# Nanobody variants against an SH2 domain-containing protein

The target was an SH2 domain-containing protein from Siluroidei, or possibly one domain of it.

Target sequence: MEELAMYHGAISKERAERILGATGRDGSFLIRDSETVPGSYCICVLCDQCVFTYRLFQVEGKVWKTETAPGVKERLFRNLQNLLAAYREPNQGIAMPLRFPVNNDQARRKKPHPLPRKHIPC

Starting nanobody, numbered sequentially along the chain: QLQLVESGGGLVQAGGSMRLSCAASGSISGGDFGWHRQAPGKQRELVAAIFGEITQYDDSVKGRFTISRDNTKNTVYLQMNSLKVEDTAVYYCARYVQRGSEFNFYWGQGTQVTVSS

All structures and effects described here were computed predictions, not measurements.

## Step 1. Position 104

Once asparagine 104 was mutated to threonine, the predicted interaction with the target was severely undermined. In the starting design, which remained the template, Asn104 of CDR3 only grazed target Gln49, yet the variant could not be placed with confidence. So faint a contact did not explain the loss; threonine's branched side chain may have disturbed the loop's shape.

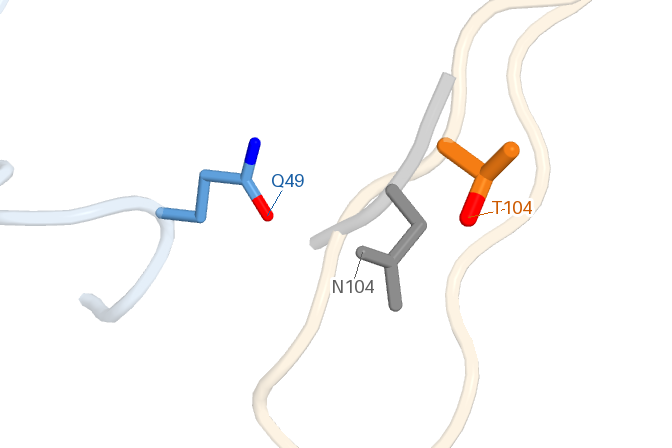
Asparagine 104 (gray) to threonine (orange), beside target Gln49 (blue). Each close-up shows one of several predicted models, with close polar atoms joined by dashes; a bond that most other predictions lack is treated as absent in the text.

## Step 2. Position 98

The effect of glutamine 98 to arginine on predicted affinity was strongly detrimental, and the template was kept. Gln98 in CDR3 had hydrogen-bonded to target Glu17, whereas the variant had no reliable bound structure. Arginine might seem a natural partner for glutamate, but its greater length, or repulsion from neighboring target Arg18, may have outweighed that attraction.

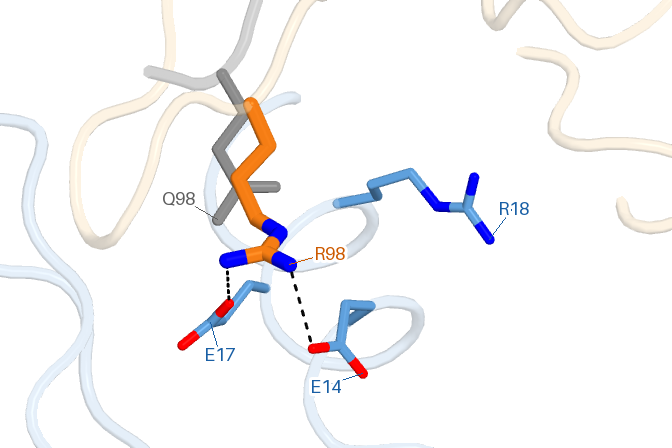
Glutamine 98 to arginine, with target Glu14, Glu17 and Arg18.

## Step 3. Positions 51, 96 and 103

Phenylalanine 51 to arginine, tyrosine 96 to phenylalanine and phenylalanine 103 to isoleucine were together predicted to be sharply affinity-reducing, and were dropped. The original rings lay along a target helix: Phe51 against Arg18, Tyr96 against Ala22, and Phe103 over Gly21 and Ala22. No trustworthy complex emerged for the variant. A positive charge beside target Arg18 was a plausible liability, though no mutation was tested separately.

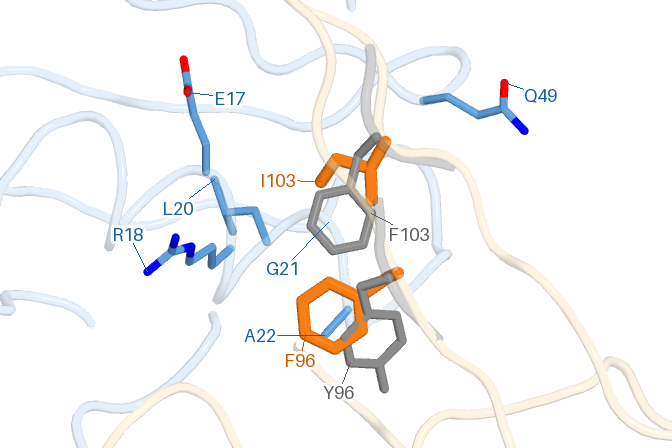
Phenylalanine 103 to isoleucine and tyrosine 96 to phenylalanine, overlaid on the template's pose near target Gly21, Ala22 and Gln49.

## Step 4. Positions 54 and 56

The predicted affinity conferred by isoleucine 54 to glycine and glutamine 56 to arginine trailed that of the template, which stood. In CDR2, Ile54 had brushed target Arg15, while Gln56 rested against target Ile19 and hydrogen-bonded to its backbone. The variant's placement was uncertain, so a poor fit of the long, charged arginine beside Ile19 could only be inferred.

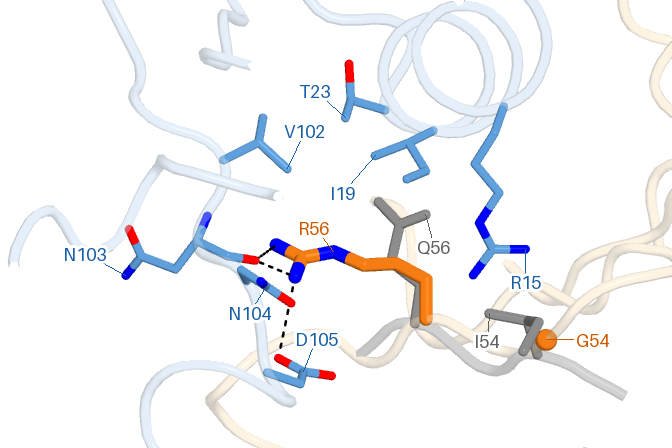
Glutamine 56 to arginine and isoleucine 54 to glycine, with target Arg15, Ile19 and Asp105.

## Step 5. Position 102

Carrying glutamate 102 to arginine, the nanobody was predicted to bind more strongly, and it became the template. Glu102 in CDR3 had simply leaned on target Cys50. Arg102 kept that contact and added hydrogen bonds to target Gln49 and the backbone of Asp48. A positive hydrogen-bond donor probably suited this acidic loop better than another carboxylate.

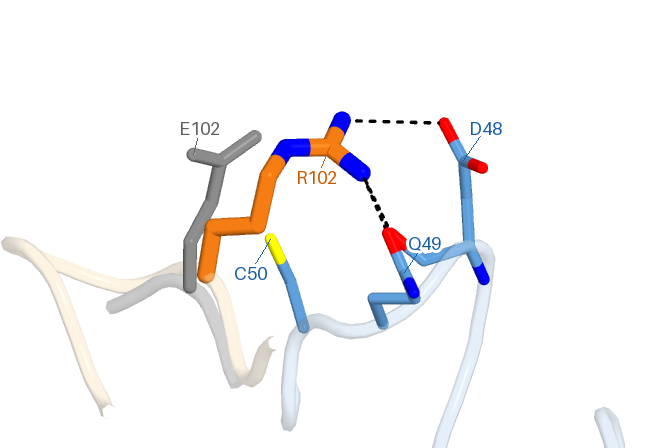
Glutamate 102 to arginine, with target Asp48, Gln49 and Cys50.

## Step 6. Positions 32, 56 and 98

Once aspartate 32 to phenylalanine, glutamine 56 to valine and glutamine 98 to asparagine were introduced, the modelled interaction was greatly weakened, so the template stayed. Each original residue had made a polar link to the target helix: Asp32 a salt bridge to Arg18, Gln56 a hydrogen bond to the Ile19 backbone, and Gln98 another to Glu17. The variant found no convincing orientation. Phenylalanine and valine side chains cannot form such links, and asparagine may have been too short.

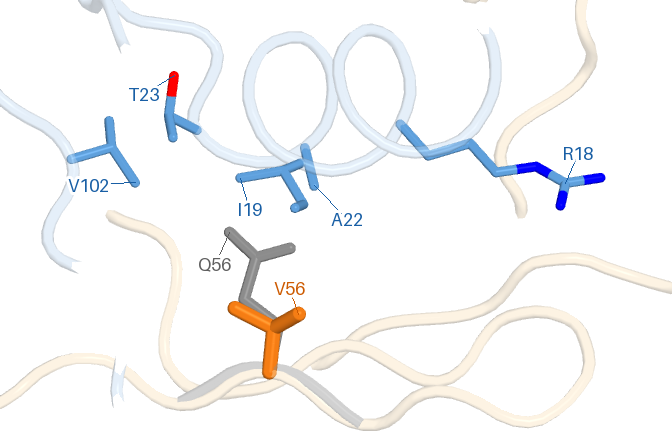
Glutamine 56 to valine, overlaid on the template's pose near target Ile19, Ala22 and Thr23.

## Step 7. Positions 49, 102 and 103

The combined effect of alanine 49 to leucine, arginine 102 to serine and phenylalanine 103 to isoleucine on computed affinity was highly detrimental, and none was retained. Ala49 had lightly touched target Ala22, Arg102 had bonded to the Asp48 loop, and Phe103 had covered Gly21 and Ala22. With no dependable model of the complex, crowding by leucine, serine's short reach and loss of the flat ring all remained possible causes.

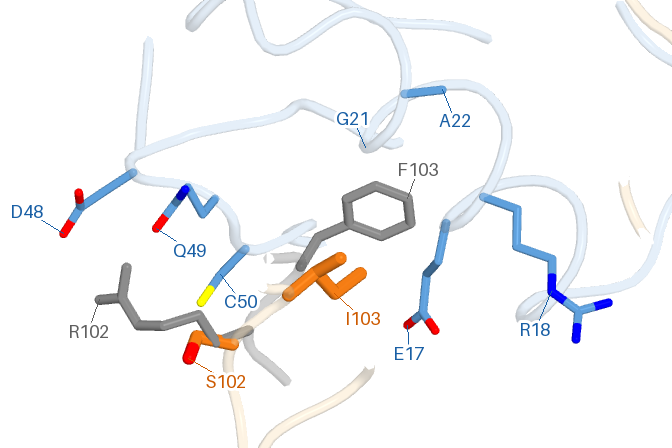
Phenylalanine 103 to isoleucine and arginine 102 to serine, overlaid on the template's pose near target Gly21, Asp48 and Cys50.

## Step 8. Positions 102 and 103

Arginine 102 to lysine with phenylalanine 103 to tyrosine was predicted to be affinity-neutral, leaving the template unchanged. Lys102 kept the contacts with target Cys50 and the Asp48 backbone, and traded the hydrogen bond to Gln49 for a salt bridge with Asp48. Tyr103 preserved the ring's packing and the backbone pairing with target Gln49, and also bonded to the backbone of Arg18. A long cation followed by an aromatic ring appeared to be what mattered.

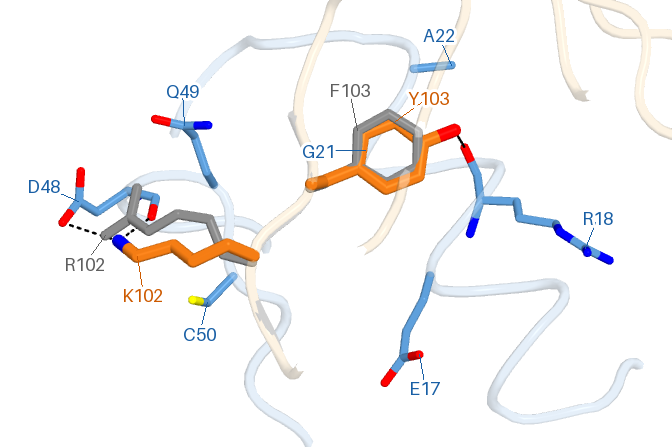
Phenylalanine 103 to tyrosine and arginine 102 to lysine, with target Arg18, Gly21, Asp48 and Gln49.

## Step 9. Positions 32, 96 and 105

The expected affinity conferred by aspartate 32 to serine, tyrosine 96 to isoleucine and phenylalanine 105 to tyrosine fell far below the template's, and the variant was set aside. Asp32 had paired with target Arg18, Tyr96 had met Ala22, and Phe105 had lain against Ala22 and Gly24. The new binding geometry was unresolved. Losing the salt bridge was a likely cost, although burying a hydroxyl at position 105 could also have contributed.

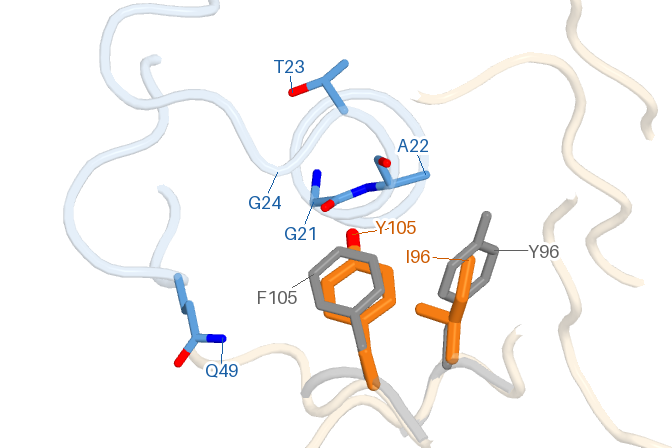
Phenylalanine 105 to tyrosine and tyrosine 96 to isoleucine, overlaid on the template's pose near target Ala22 and Gly24.

## Step 10. Positions 54 and 56

Carrying isoleucine 54 to glycine and glutamine 56 to histidine, the nanobody was modelled as a stronger binder and became the template. Gly54 gave up packing against target Arg15, but the backbone of neighboring Thr55 now hydrogen-bonded to that arginine. His56 lost glutamine's hydrogen bond and instead lay against both Ile19 and Asp105 of the target. Because step 4 had included the same glycine, histidine seemed a better fit than arginine, although the two variants also differed at position 102.

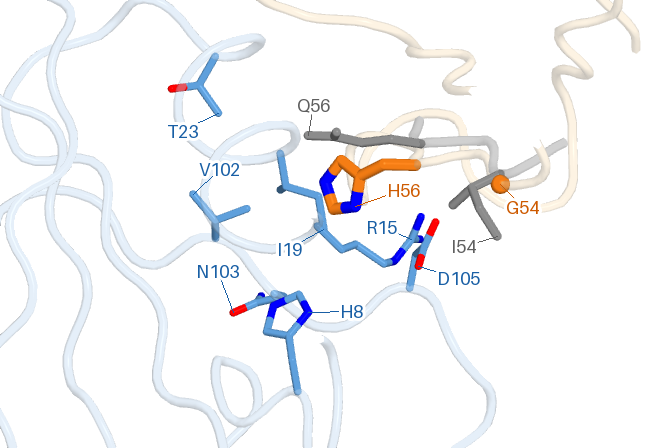
Glutamine 56 to histidine and isoleucine 54 to glycine, with target Arg15, Ile19 and Asp105.

## Step 11. Positions 51, 96 and 102

Once phenylalanine 51 to methionine, tyrosine 96 to leucine and arginine 102 to isoleucine were made, the predicted interaction was undermined, and the template was kept. Met51 still covered target Arg18 and Ile19, and Leu96 reached Gly21 as well as Ala22. Ile102 stayed against target Cys50 but lost the salt bridge and backbone hydrogen bond to Asp48. That loss plausibly outweighed new hydrogen bonds elsewhere, including those from framework residues His36 and Gln43.

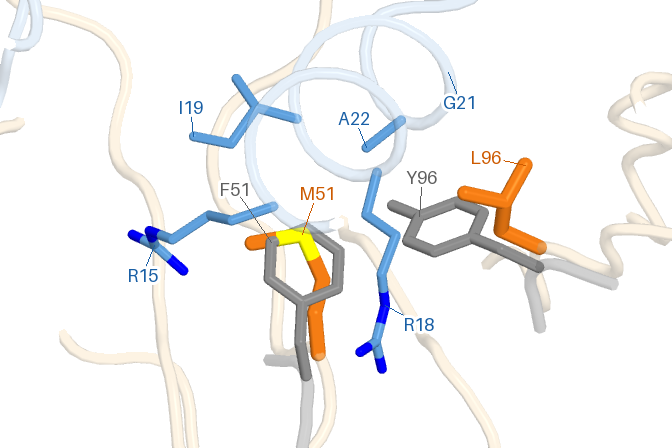
Phenylalanine 51 to methionine and tyrosine 96 to leucine, with target Arg18, Ile19, Gly21 and Ala22.

## Step 12. Position 96

For tyrosine 96 to valine, no appreciable effect on affinity was expected, and the template retained tyrosine. Tyr96 had pressed against target Ala22, whereas valine only skimmed Gly21 and Ala22. Binder His36 gained a hydrogen bond to the backbone of target Ala22, and Gln43 another to target Arg25, while Phe103 lost a backbone bond to target Gln49. These changes apparently balanced, suggesting that the ring at position 96 was dispensable.

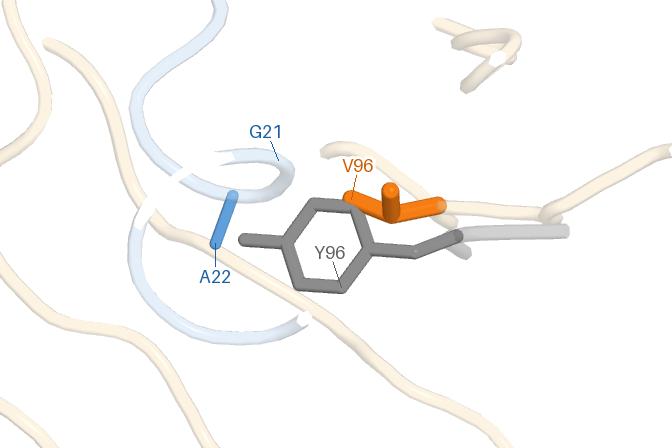
Tyrosine 96 to valine, with target Gly21 and Ala22.

## Step 13. Positions 51, 55 and 56

Phenylalanine 51 to valine, threonine 55 to tyrosine and histidine 56 to asparagine were jointly computed to be strongly affinity-reducing, and were discarded. Val51 still contacted target Arg18 and Ile19, and its backbone bonded to Arg15. However, Tyr55 lost threonine's backbone bond to that arginine, and Asn56 scarcely reached target Ile19 and Asp105. Framework Leu46 and Asp59 also lost contacts with target Ala22 and Asn103, respectively, suggesting that this whole flank had loosened.

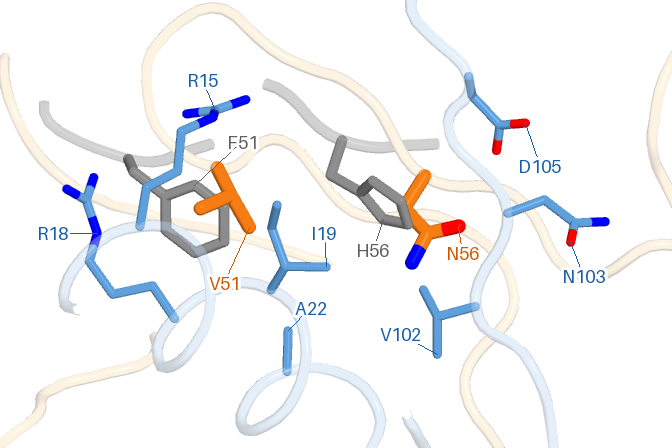
Phenylalanine 51 to valine and histidine 56 to asparagine, with target Arg15, Arg18, Ile19 and Asp105.

## Step 14. Positions 54, 96 and 104

The predicted affinity conferred by glycine 54 to serine, tyrosine 96 to isoleucine and asparagine 104 to tyrosine exceeded that of the template, and all three were carried forward. Ser54 hydrogen-bonded to target Arg15, which glycine had hardly reached, while Tyr104 made no persistent contact. Ile96 kept the packing on target Ala22, and the His36 and Gln43 hydrogen bonds reappeared. Isoleucine may have let the framework approach while preserving contact that valine had lost. Its presence here also pointed to the other mutations as the trouble in step 9.

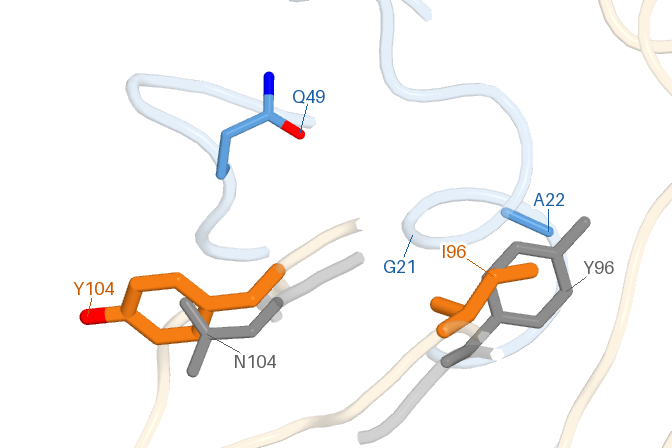
Tyrosine 96 to isoleucine and asparagine 104 to tyrosine, with target Gly21, Ala22 and Gln49.

## Step 15. Positions 32, 51 and 102

Carrying aspartate 32 to glutamate, phenylalanine 51 to glutamine and arginine 102 to isoleucine, the nanobody was predicted to bind far more weakly than the template, which stood. Asp32 had paired with target Arg18, Phe51 had covered Arg18, Ile19 and Ala22, and Arg102 had gripped Asp48. The variant could not be positioned reliably. Ile102 had accompanied a milder decline in step 11, so the longer acid or the polar replacement for the ring probably added harm.

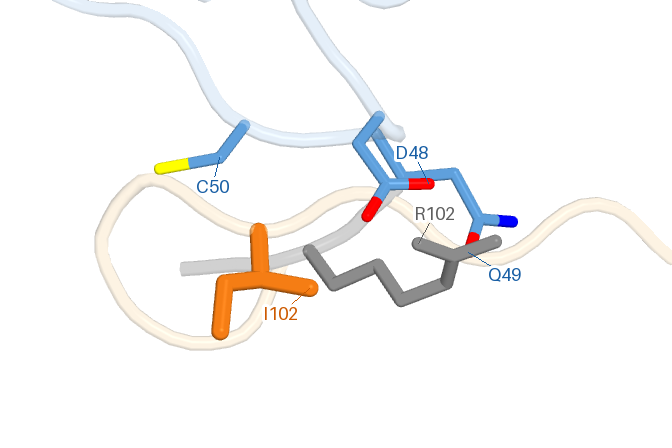
Arginine 102 to isoleucine, with target Asp48, Gln49 and Cys50.

## Step 16. Positions 53, 54 and 104

Once glutamate 53 to aspartate, serine 54 to glycine and tyrosine 104 to asparagine were made, the computed interaction was essentially preserved, and the template was unchanged. Positions 53 and 104 had no lasting target contact before or after, and Gly54 gave up the hydrogen bond to target Arg15. Reversing two mutations from step 14 thus cost little, implicating Ile96 in that gain, provided Asp53 was not compensating.

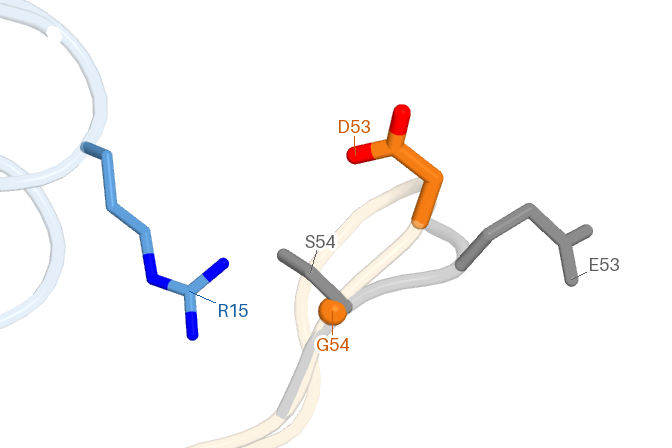
Serine 54 to glycine and glutamate 53 to aspartate, with target Arg15.

## What the predictions favored

The best design came from step 14. With Ser54, His56, Ile96, Arg102 and Tyr104, it had a confidently modelled interface and far stronger predicted binding than the start.

Final sequence: QLQLVESGGGLVQAGGSMRLSCAASGSISGGDFGWHRQAPGKQRELVAAIFGESTHYDDSVKGRFTISRDNTKNTVYLQMNSLKVEDTAVYYCARIVQRGSRFYFYWGQGTQVTVSS

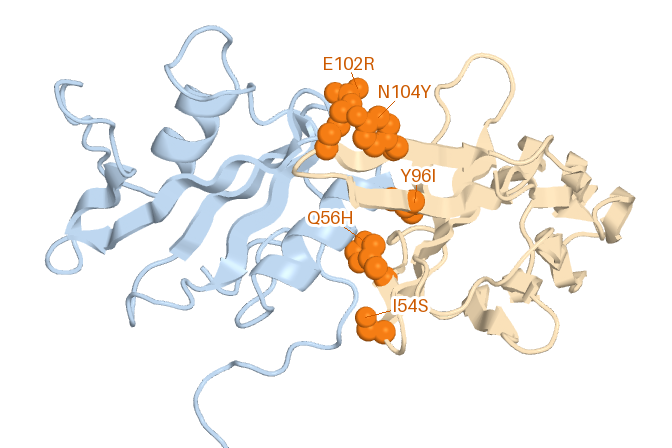
The final complex, with the target pale blue, the binder pale orange and side chains differing from the start as orange spheres.

The predictions favored a binder that covered the target helix around Ile19, Gly21 and Ala22 with nonpolar side chains: rings at positions 51, 103 and 105, supported by Leu46 and a medium-sized aliphatic residue at 96. Polar contacts surrounded this patch, with aspartate at 32 facing target Arg18 and histidine at 56 spanning target Ile19 and Asp105. The clearest preference was for a long, positive side chain at 102, beside target Asp48. Framework His36, Gln43 and Asp59 added hydrogen bonds, and position 54 accepted glycine or serine.

The predictions disfavored arginine in place of Gln98 and threonine at 104, each very costly alone. On the less direct evidence of combined mutations, they also argued against replacing Asp32, putting polar or small residues at 51, using arginine, valine or asparagine at 56, and removing the charge at 102 or the ring at 103.